User: The target is the gamma subunit of sarcosine oxidase from Paracoccaceae, or possibly one domain of it.

Target sequence: MADLIATPAVTGLPLAIGRVTLTAFDPGPVTAIAPYPGRDLSAVLRFPAPGEVIEEGARRLIWAGREMAFLTGGPAPDLTGLAAVTDQSDGWVWVTLAGRDATAVLARLCPLDLRASAFPLGTSAKSVLQHLSVLLVRTAEDAFQIAAYRSMAGTLVHDLSAAMQAVAARAAL

Starting minibinder, 81 residues: GELLESYTAYDKDGNPRVFIFVYEDKKNPDYVKLFLIIAEKKGGKSTSRQSRLRVPRKEYKKKVLKIIKKHLGDDFKLKVN

This is the structural model for those sequences.
Amino acid sequence: MADLIATPAVTGLPLAIGRVTLTAFDPGPVTAIAPYPGRDLSAVLRFPAPGEVIEEGARRLIWAGREMAFLTGGPAPDLTGLAAVTDQSDGWVWVTLAGRDATAVLARLCPLDLRASAFPLGTSAKSVLQHLSVLLVRTAEDAFQIAAYRSMAGTLVHDLSAAMQAVAARAAL
Amino acid sequence: GELLESYTAYDKDGNPRVFIFVYEDKKNPDYVKLFLIIAEKKGGKSTSRQSRLRVPRKEYKKKVLKIIKKHLGDDFKLKVN
Repeated sequence: MADLIATPAVTGLPLAIGRVTLTAFDPGPVTAIAPYPGRDLSAVLRFPAPGEVIEEGARRLIWAGREMAFLTGGPAPDLTGLAAVTDQSDGWVWVTLAGRDATAVLARLCPLDLRASAFPLGTSAKSVLQHLSVLLVRTAEDAFQIAAYRSMAGTLVHDLSAAMQAVAARAAL
Repeated sequence: GELLESYTAYDKDGNPRVFIFVYEDKKNPDYVKLFLIIAEKKGGKSTSRQSRLRVPRKEYKKKVLKIIKKHLGDDFKLKVN
């Protein structure tokens, strides 16, 4: 019965349009960590500053908004009494937008300053693609991981696909 | 580093399956960094696997072809950007 609900929310991928690709990405288990007010986690876990992504081997601890981080690539340590720890593996869908025109595609939808000086490699940001709330991670100069609520997977793919088509059409002129 | 080129390999049915992005490695200029995305479908589900590796700059085109052939055999079409 879980398979009827667990079908991938992300369909219509991969896409290669112009000089940009959009692919589904499976981060594996995703754990949300939300410190309780006033708690200091530093004895157990260094919590990311705004925009920080802390990588240790396969593990990533991604700043995901005010007082929130997503952990991928390994289990959370025991944070009893310090933080709410929630399995978010099924709450979000993840895609990778990559290629020479990836920044131009993202710029059509996202209000952030996407210059590397304003959004450095290896950092995260909370923003929107038009009206869709997203978590972004810049993984290379021309590559972004983009996460959205699972219920919005269709909108995410549709909007990125349309932006990819628009950028490709403009380049062909 | 700067993106030097990218490869999209299509299977015999015309579907893009292997994407390889080649970045310069400014710290180690005799090497390039490859970012690989291997797209697949399992039971109608879109997914991918991603990896990174560093290869000698003189040899990366051979490595790119070896990776593509590993996943698609000899029957593929290639687009380079």

Where does the binder sit?

Advisor: Its strands lie against target strand residues including A16, T21, T23, A24 and T96, bordered by loops carrying P14, F25, R100 and D142. All structures and binding effects here are inferred by computation, not observed.

User: The first round changes the binder's fourth strand. K45 grazes target T7 and P8, S46 rests on target L13 and hydrogen-bonds to its backbone, and S48 hydrogen-bonds to the backbone of target A24. After K45E, S46V and S48R, how well does it bind?

Advisor: Probably far less well, so the start remains the baseline. No reliable pose emerges. Losing both serine hydroxyls or adding a bulky arginine may be responsible, but the effects cannot be separated.

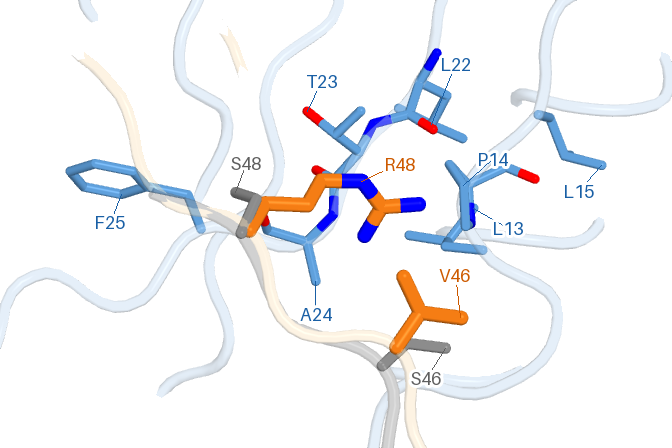
S48R and S46V, overlaid on the baseline pose near target L13 and A24, with old side chains gray, new ones orange and target residues blue. Throughout, dashed lines are the polar contacts of just the one model drawn; the description keeps to bonds found in a majority of the models.

User: Binder loop residue N15 has no lasting target contact, while A39, in the third strand, sits against target P14. Briefly: N15D with A39W, and binding?

Advisor: The pair is predicted to impair it severely and is dropped. The binder's placement becomes uncertain, plausibly because tryptophan cannot fit where alanine meets the proline.

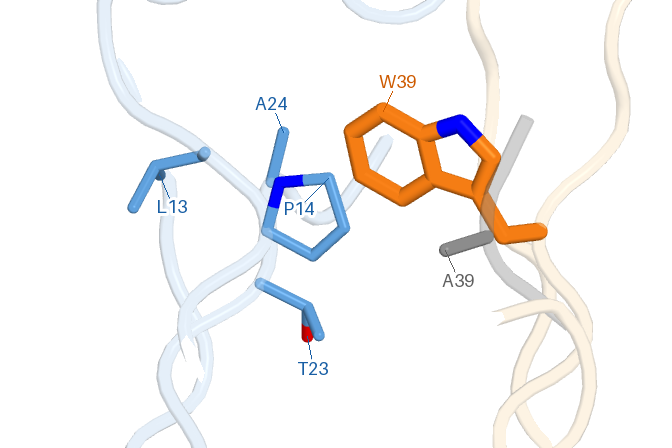
A39W beside target L13, P14 and T23.

User: R52, in the binder's fourth strand, brushes target T139. If R52E were made, would you call the result stronger or weaker?

Advisor: Weaker, by prediction, so R52 stays. Glutamate finds no steady partner. Its charge may suit the nearby acidic target E141 and D142 poorly, though the contacts do not establish that.

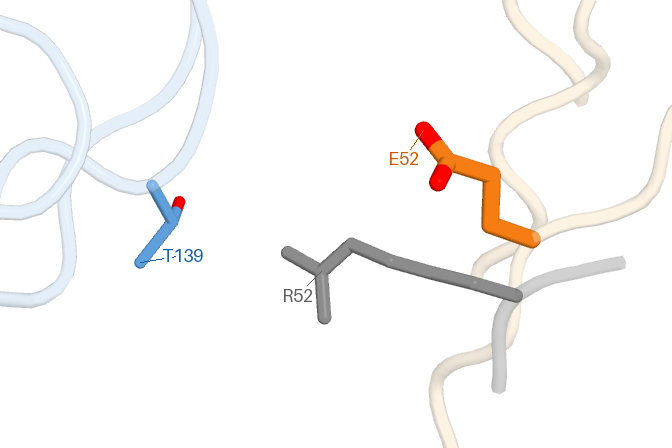
R52E beside target T139.

User: In the binder's opening loop, E2 skims target E141 and L3 lies against target R100 and D142. Second-strand F21 covers target A98 and G99. What happens to binding with E2R, L3I and F21I?

Advisor: It probably stays level, and the baseline stands. R2 has no stable contact, I3 keeps leucine's partners, and I21 only grazes target G99 and D142. Binder Y23 leaves target A140, but new contacts may compensate, including hydrogen bonds from binder G1 and Y23 to target E141 and D142.

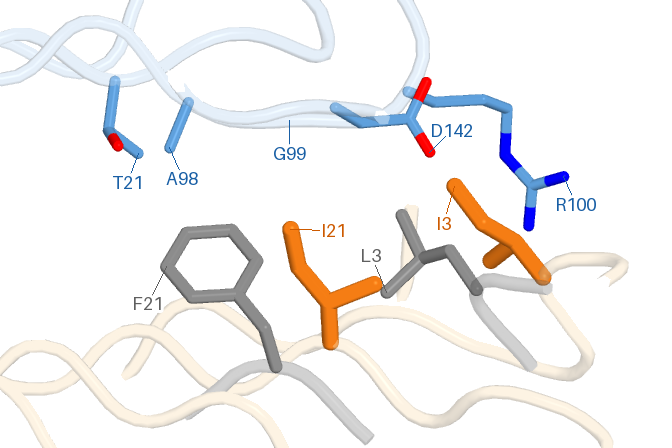
L3I and F21I near target A98, G99, R100 and D142.

User: The binder's terminal G1 lightly touches target E141, and second-strand F19 nestles against target P14, T21 and T23. How would binding shift with G1Y and F19W?

Advisor: It would likely weaken sharply, so neither is kept. The complex has no dependable arrangement. The larger ring may overfill phenylalanine's space, although G1Y could contribute.

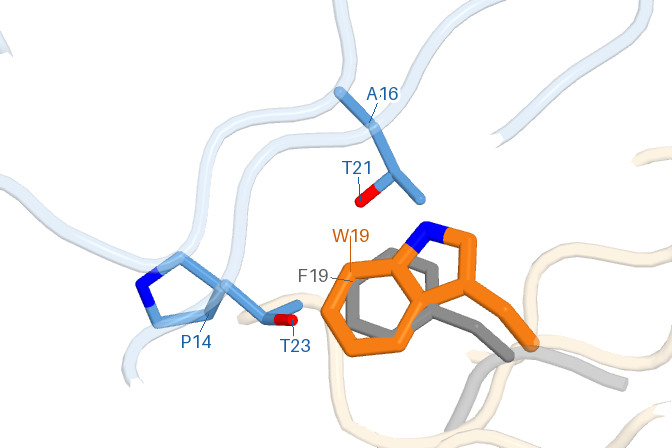
F19W among target P14, A16, T21 and T23.

User: I37, in the binder's third strand, leans on target T23. After I37H, how well does it bind?

Advisor: Probably about as well as before, and I37 stays. Histidine lies against target T96 instead, while binder L3 and F21 gain contacts. Trading one threonine neighbour for another appears roughly neutral.

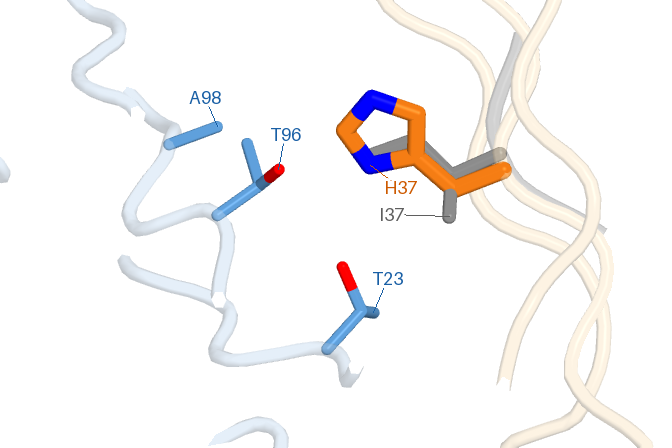
I37H near target T23, T96 and A98.

User: T8, in the binder's first strand, only just reaches target A16 and T21. Briefly: T8Q and binding?

Advisor: It is predicted to improve it, and this becomes the baseline. Glutamine settles against both residues and hydrogen-bonds to the backbone of target G18, probably thanks to its longer reach and amide tip. Binder L3 and N81 also gain backbone hydrogen bonds to target R100.

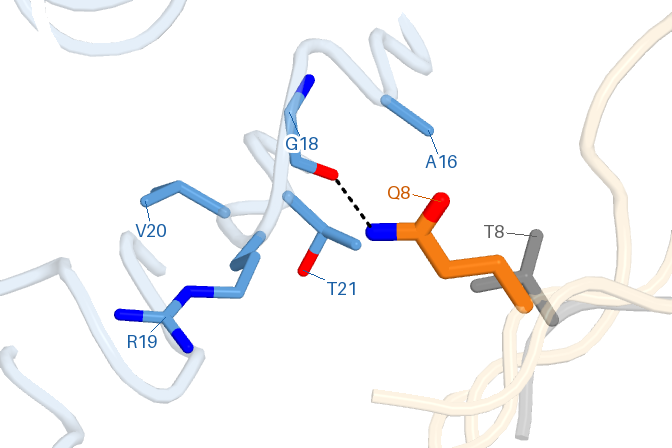
T8Q beside target A16, G18 and T21.

User: Binder Q8 now holds those contacts, and fifth-strand N81 rests on target R19 besides bonding to R100. With Q8T and N81D, would you call the binder stronger or weaker?

Advisor: Neither; predicted binding is comparable, and the baseline holds. Threonine loses the bond to target G18, while D81 keeps asparagine's contacts. Since T8Q helps alone, a negative charge near the target's arginines may be offsetting its reversal.

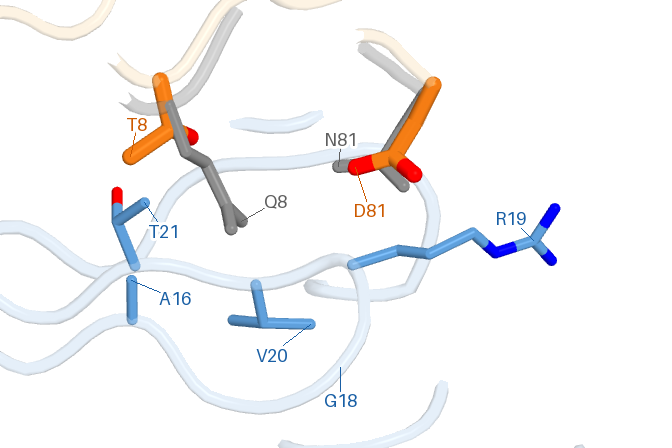
N81D and Q8T near target G18, R19 and T21.

User: Q50, in the binder's fourth strand, lies against target F25 and hydrogen-bonds to T96. Binder N81 still meets target R19 and R100. What happens to binding with Q50E and N81D?

Advisor: It probably improves, and both substitutions enter the baseline. The earlier contacts persist, and D81 adds a salt bridge to target R100. Adding charge while preserving shape may explain the gain, but neither substitution is tested alone.

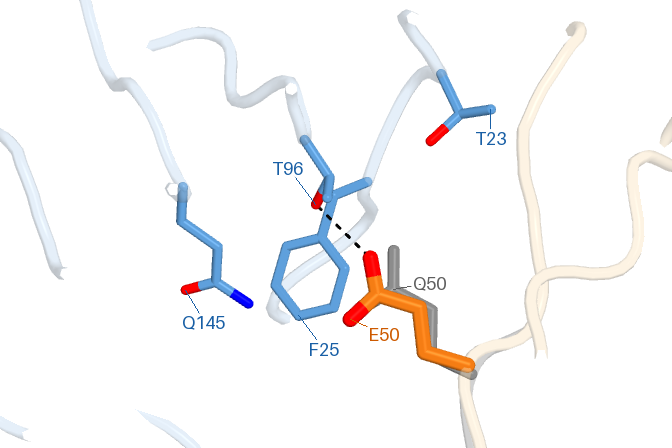
Q50E beside target F25, T96 and Q145.

User: Binder F19 occupies the patch around target T21 and T23. How would binding shift with F19R?

Advisor: It would likely weaken greatly, so phenylalanine stays. No trustworthy pose remains. The ring probably covers the threonines' methyl groups in a way that flexible, charged arginine cannot.

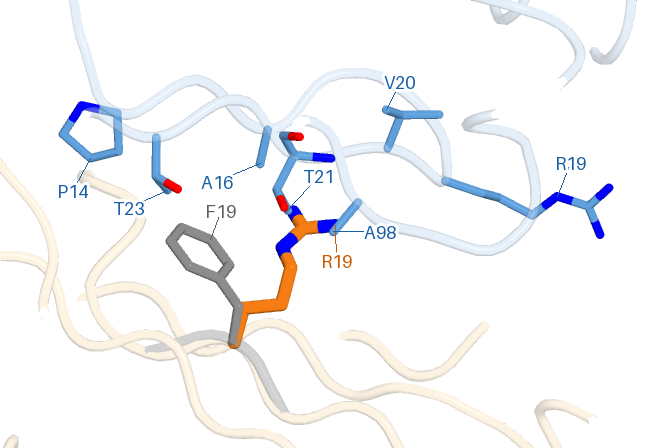
F19R, overlaid on the baseline pose near target P14, T21 and T23.

User: The backbone of binder L4, in the first strand, hydrogen-bonds to target R100. Binder F21 covers target A98 and G99, and binder E50 meets target F25 and T96. After L4R, F21E and E50R, how well does it bind?

Advisor: Probably much less well, leaving the baseline unchanged. The model cannot place it with confidence. Reversing the charge at binder position 50 may disrupt its hydrogen bonding, though the other substitutions could matter too.

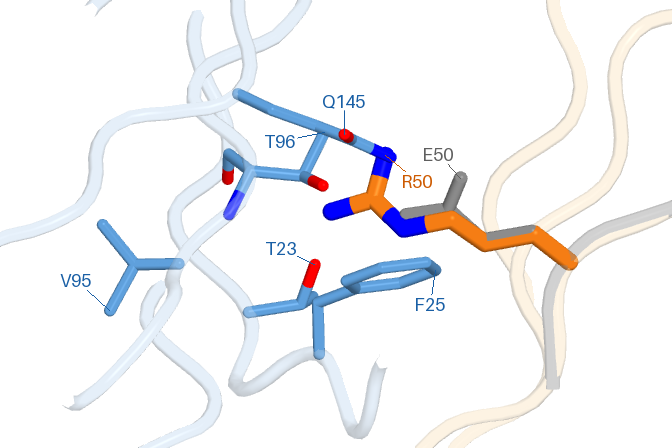
E50R, overlaid on the baseline pose near target F25, T96 and Q145.

User: Binder F19 contacts target P14, T21 and T23, E50 bonds to target T96, and D81 pairs with target R100. Briefly: F19V, E50K and D81N, and binding?

Advisor: They are expected to impair it heavily, and none is kept. No clear binding arrangement emerges. Losing the ring, reversing a charge and removing a salt bridge could each contribute.

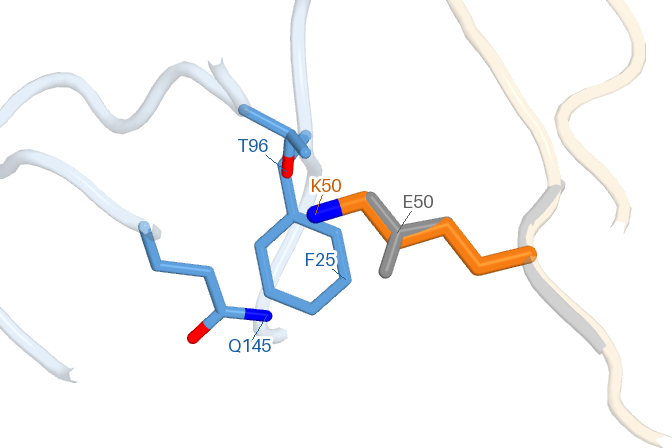
E50K, overlaid on the baseline pose beside target F25, T96 and Q145.

User: Binder Q8 engages target G18 and T21, while D81 engages target R19 and R100. If Q8L and D81R were made, would the binder be stronger or weaker?

Advisor: Far weaker in the prediction, so the baseline stays. L8 merely brushes target A16, and R81 trades both arginines for a hydrogen bond to the target G18 backbone. Binder L3 and K79 also lose hydrogen bonds. Leucine's lack of an amide and repulsion between arginines are both plausible causes.

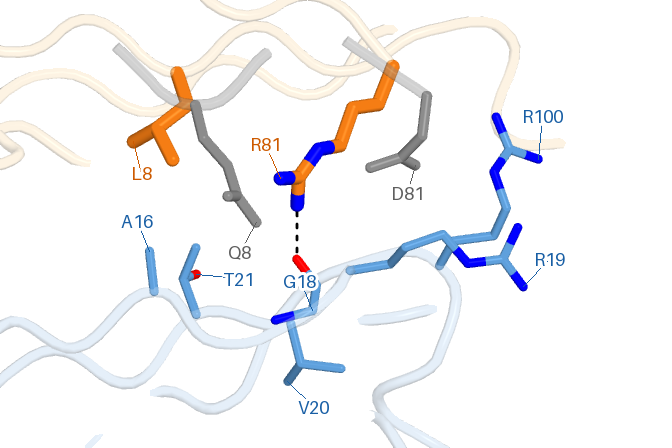
D81R and Q8L near target A16, G18, R19 and R100.

User: Binder F21 lies over target A98 and G99, A39 meets target P14, and fourth-strand T47 skims target A24 and D26. What happens to binding with F21D, A39V and T47L?

Advisor: It probably improves, and all three join the baseline. L47 sits firmly against target A24 and D26, V39 keeps the proline contact, and D21 scarcely reaches the ring's former partners. Binder G1 and Y23 gain contacts with target E141, while L3 loses target D142. Fuller hydrophobic packing may outweigh the lost ring, but no single substitution can take the credit.

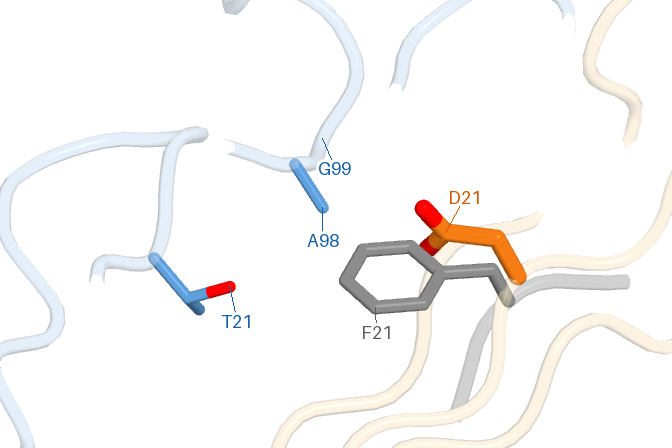
F21D near target T21, A98 and G99.

User: Binder Q8 bonds to target G18, I37 rests on target T23, and V39 on target P14. How would binding shift with Q8F, I37N and V39L?

Advisor: It would likely weaken drastically, and the baseline is retained. No credible pose is found. Phenylalanine cannot supply glutamine's hydrogen bond, asparagine offers less nonpolar surface, and leucine may crowd the proline; any of these might be responsible.

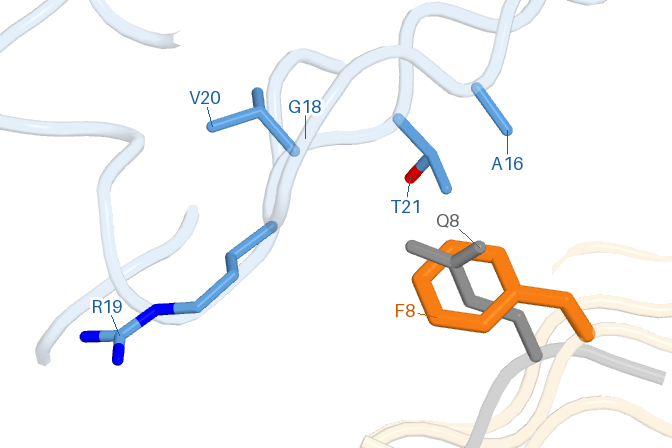
Q8F beside target A16, G18 and T21.

User: Which design comes out best overall?

Advisor: The one carrying T8Q, F21D, A39V, T47L, Q50E and N81D. It is predicted to bind far better than the start, with a confidently modelled interface.

Final sequence: GELLESYQAYDKDGNPRVFIDVYEDKKNPDYVKLFLIIVEKKGGKSLSRESRLRVPRKEYKKKVLKIIKKHLGDDFKLKVD

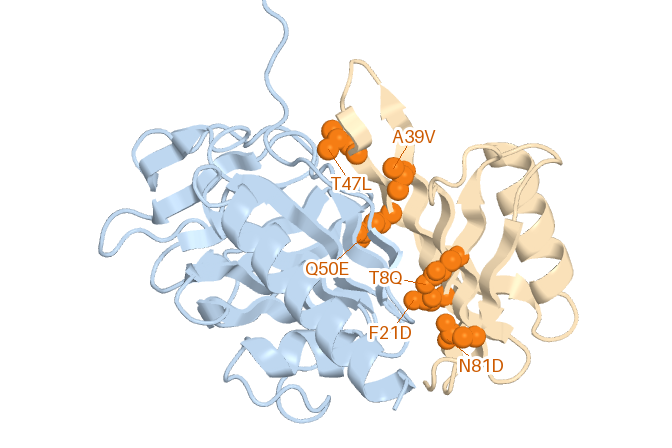
The final complex, with the target pale blue, the binder pale orange and side chains that differ from the start as orange spheres.

User: What does this target want from a binder?

Advisor: The predictions favor a closely fitted nonpolar centre: binder F19 over target T21 and T23, a small residue such as V39 against target P14, and L47 against target A24 and D26. Binder position 37 accepts isoleucine or histidine, and position 21 need not be aromatic.

Around that centre, they favor well-placed polar groups. Binder Q8 reaches the target G18 backbone, E50 hydrogen-bonds to target T96 and Q145, and D81 forms a salt bridge with target R100, which the binder's L3 and L4 backbones also hold. Binder S48 pairs backbone to backbone with target A24 and D26, and R52 bonds to the target T139 backbone.

They argue most directly against arginine at binder position 19 and glutamate at 52. With less certainty, because these substitutions come in groups, they also disfavor resizing F19, large residues at 39 or 48, hydrophobic residues at 8, and positive charge at 50 or 81.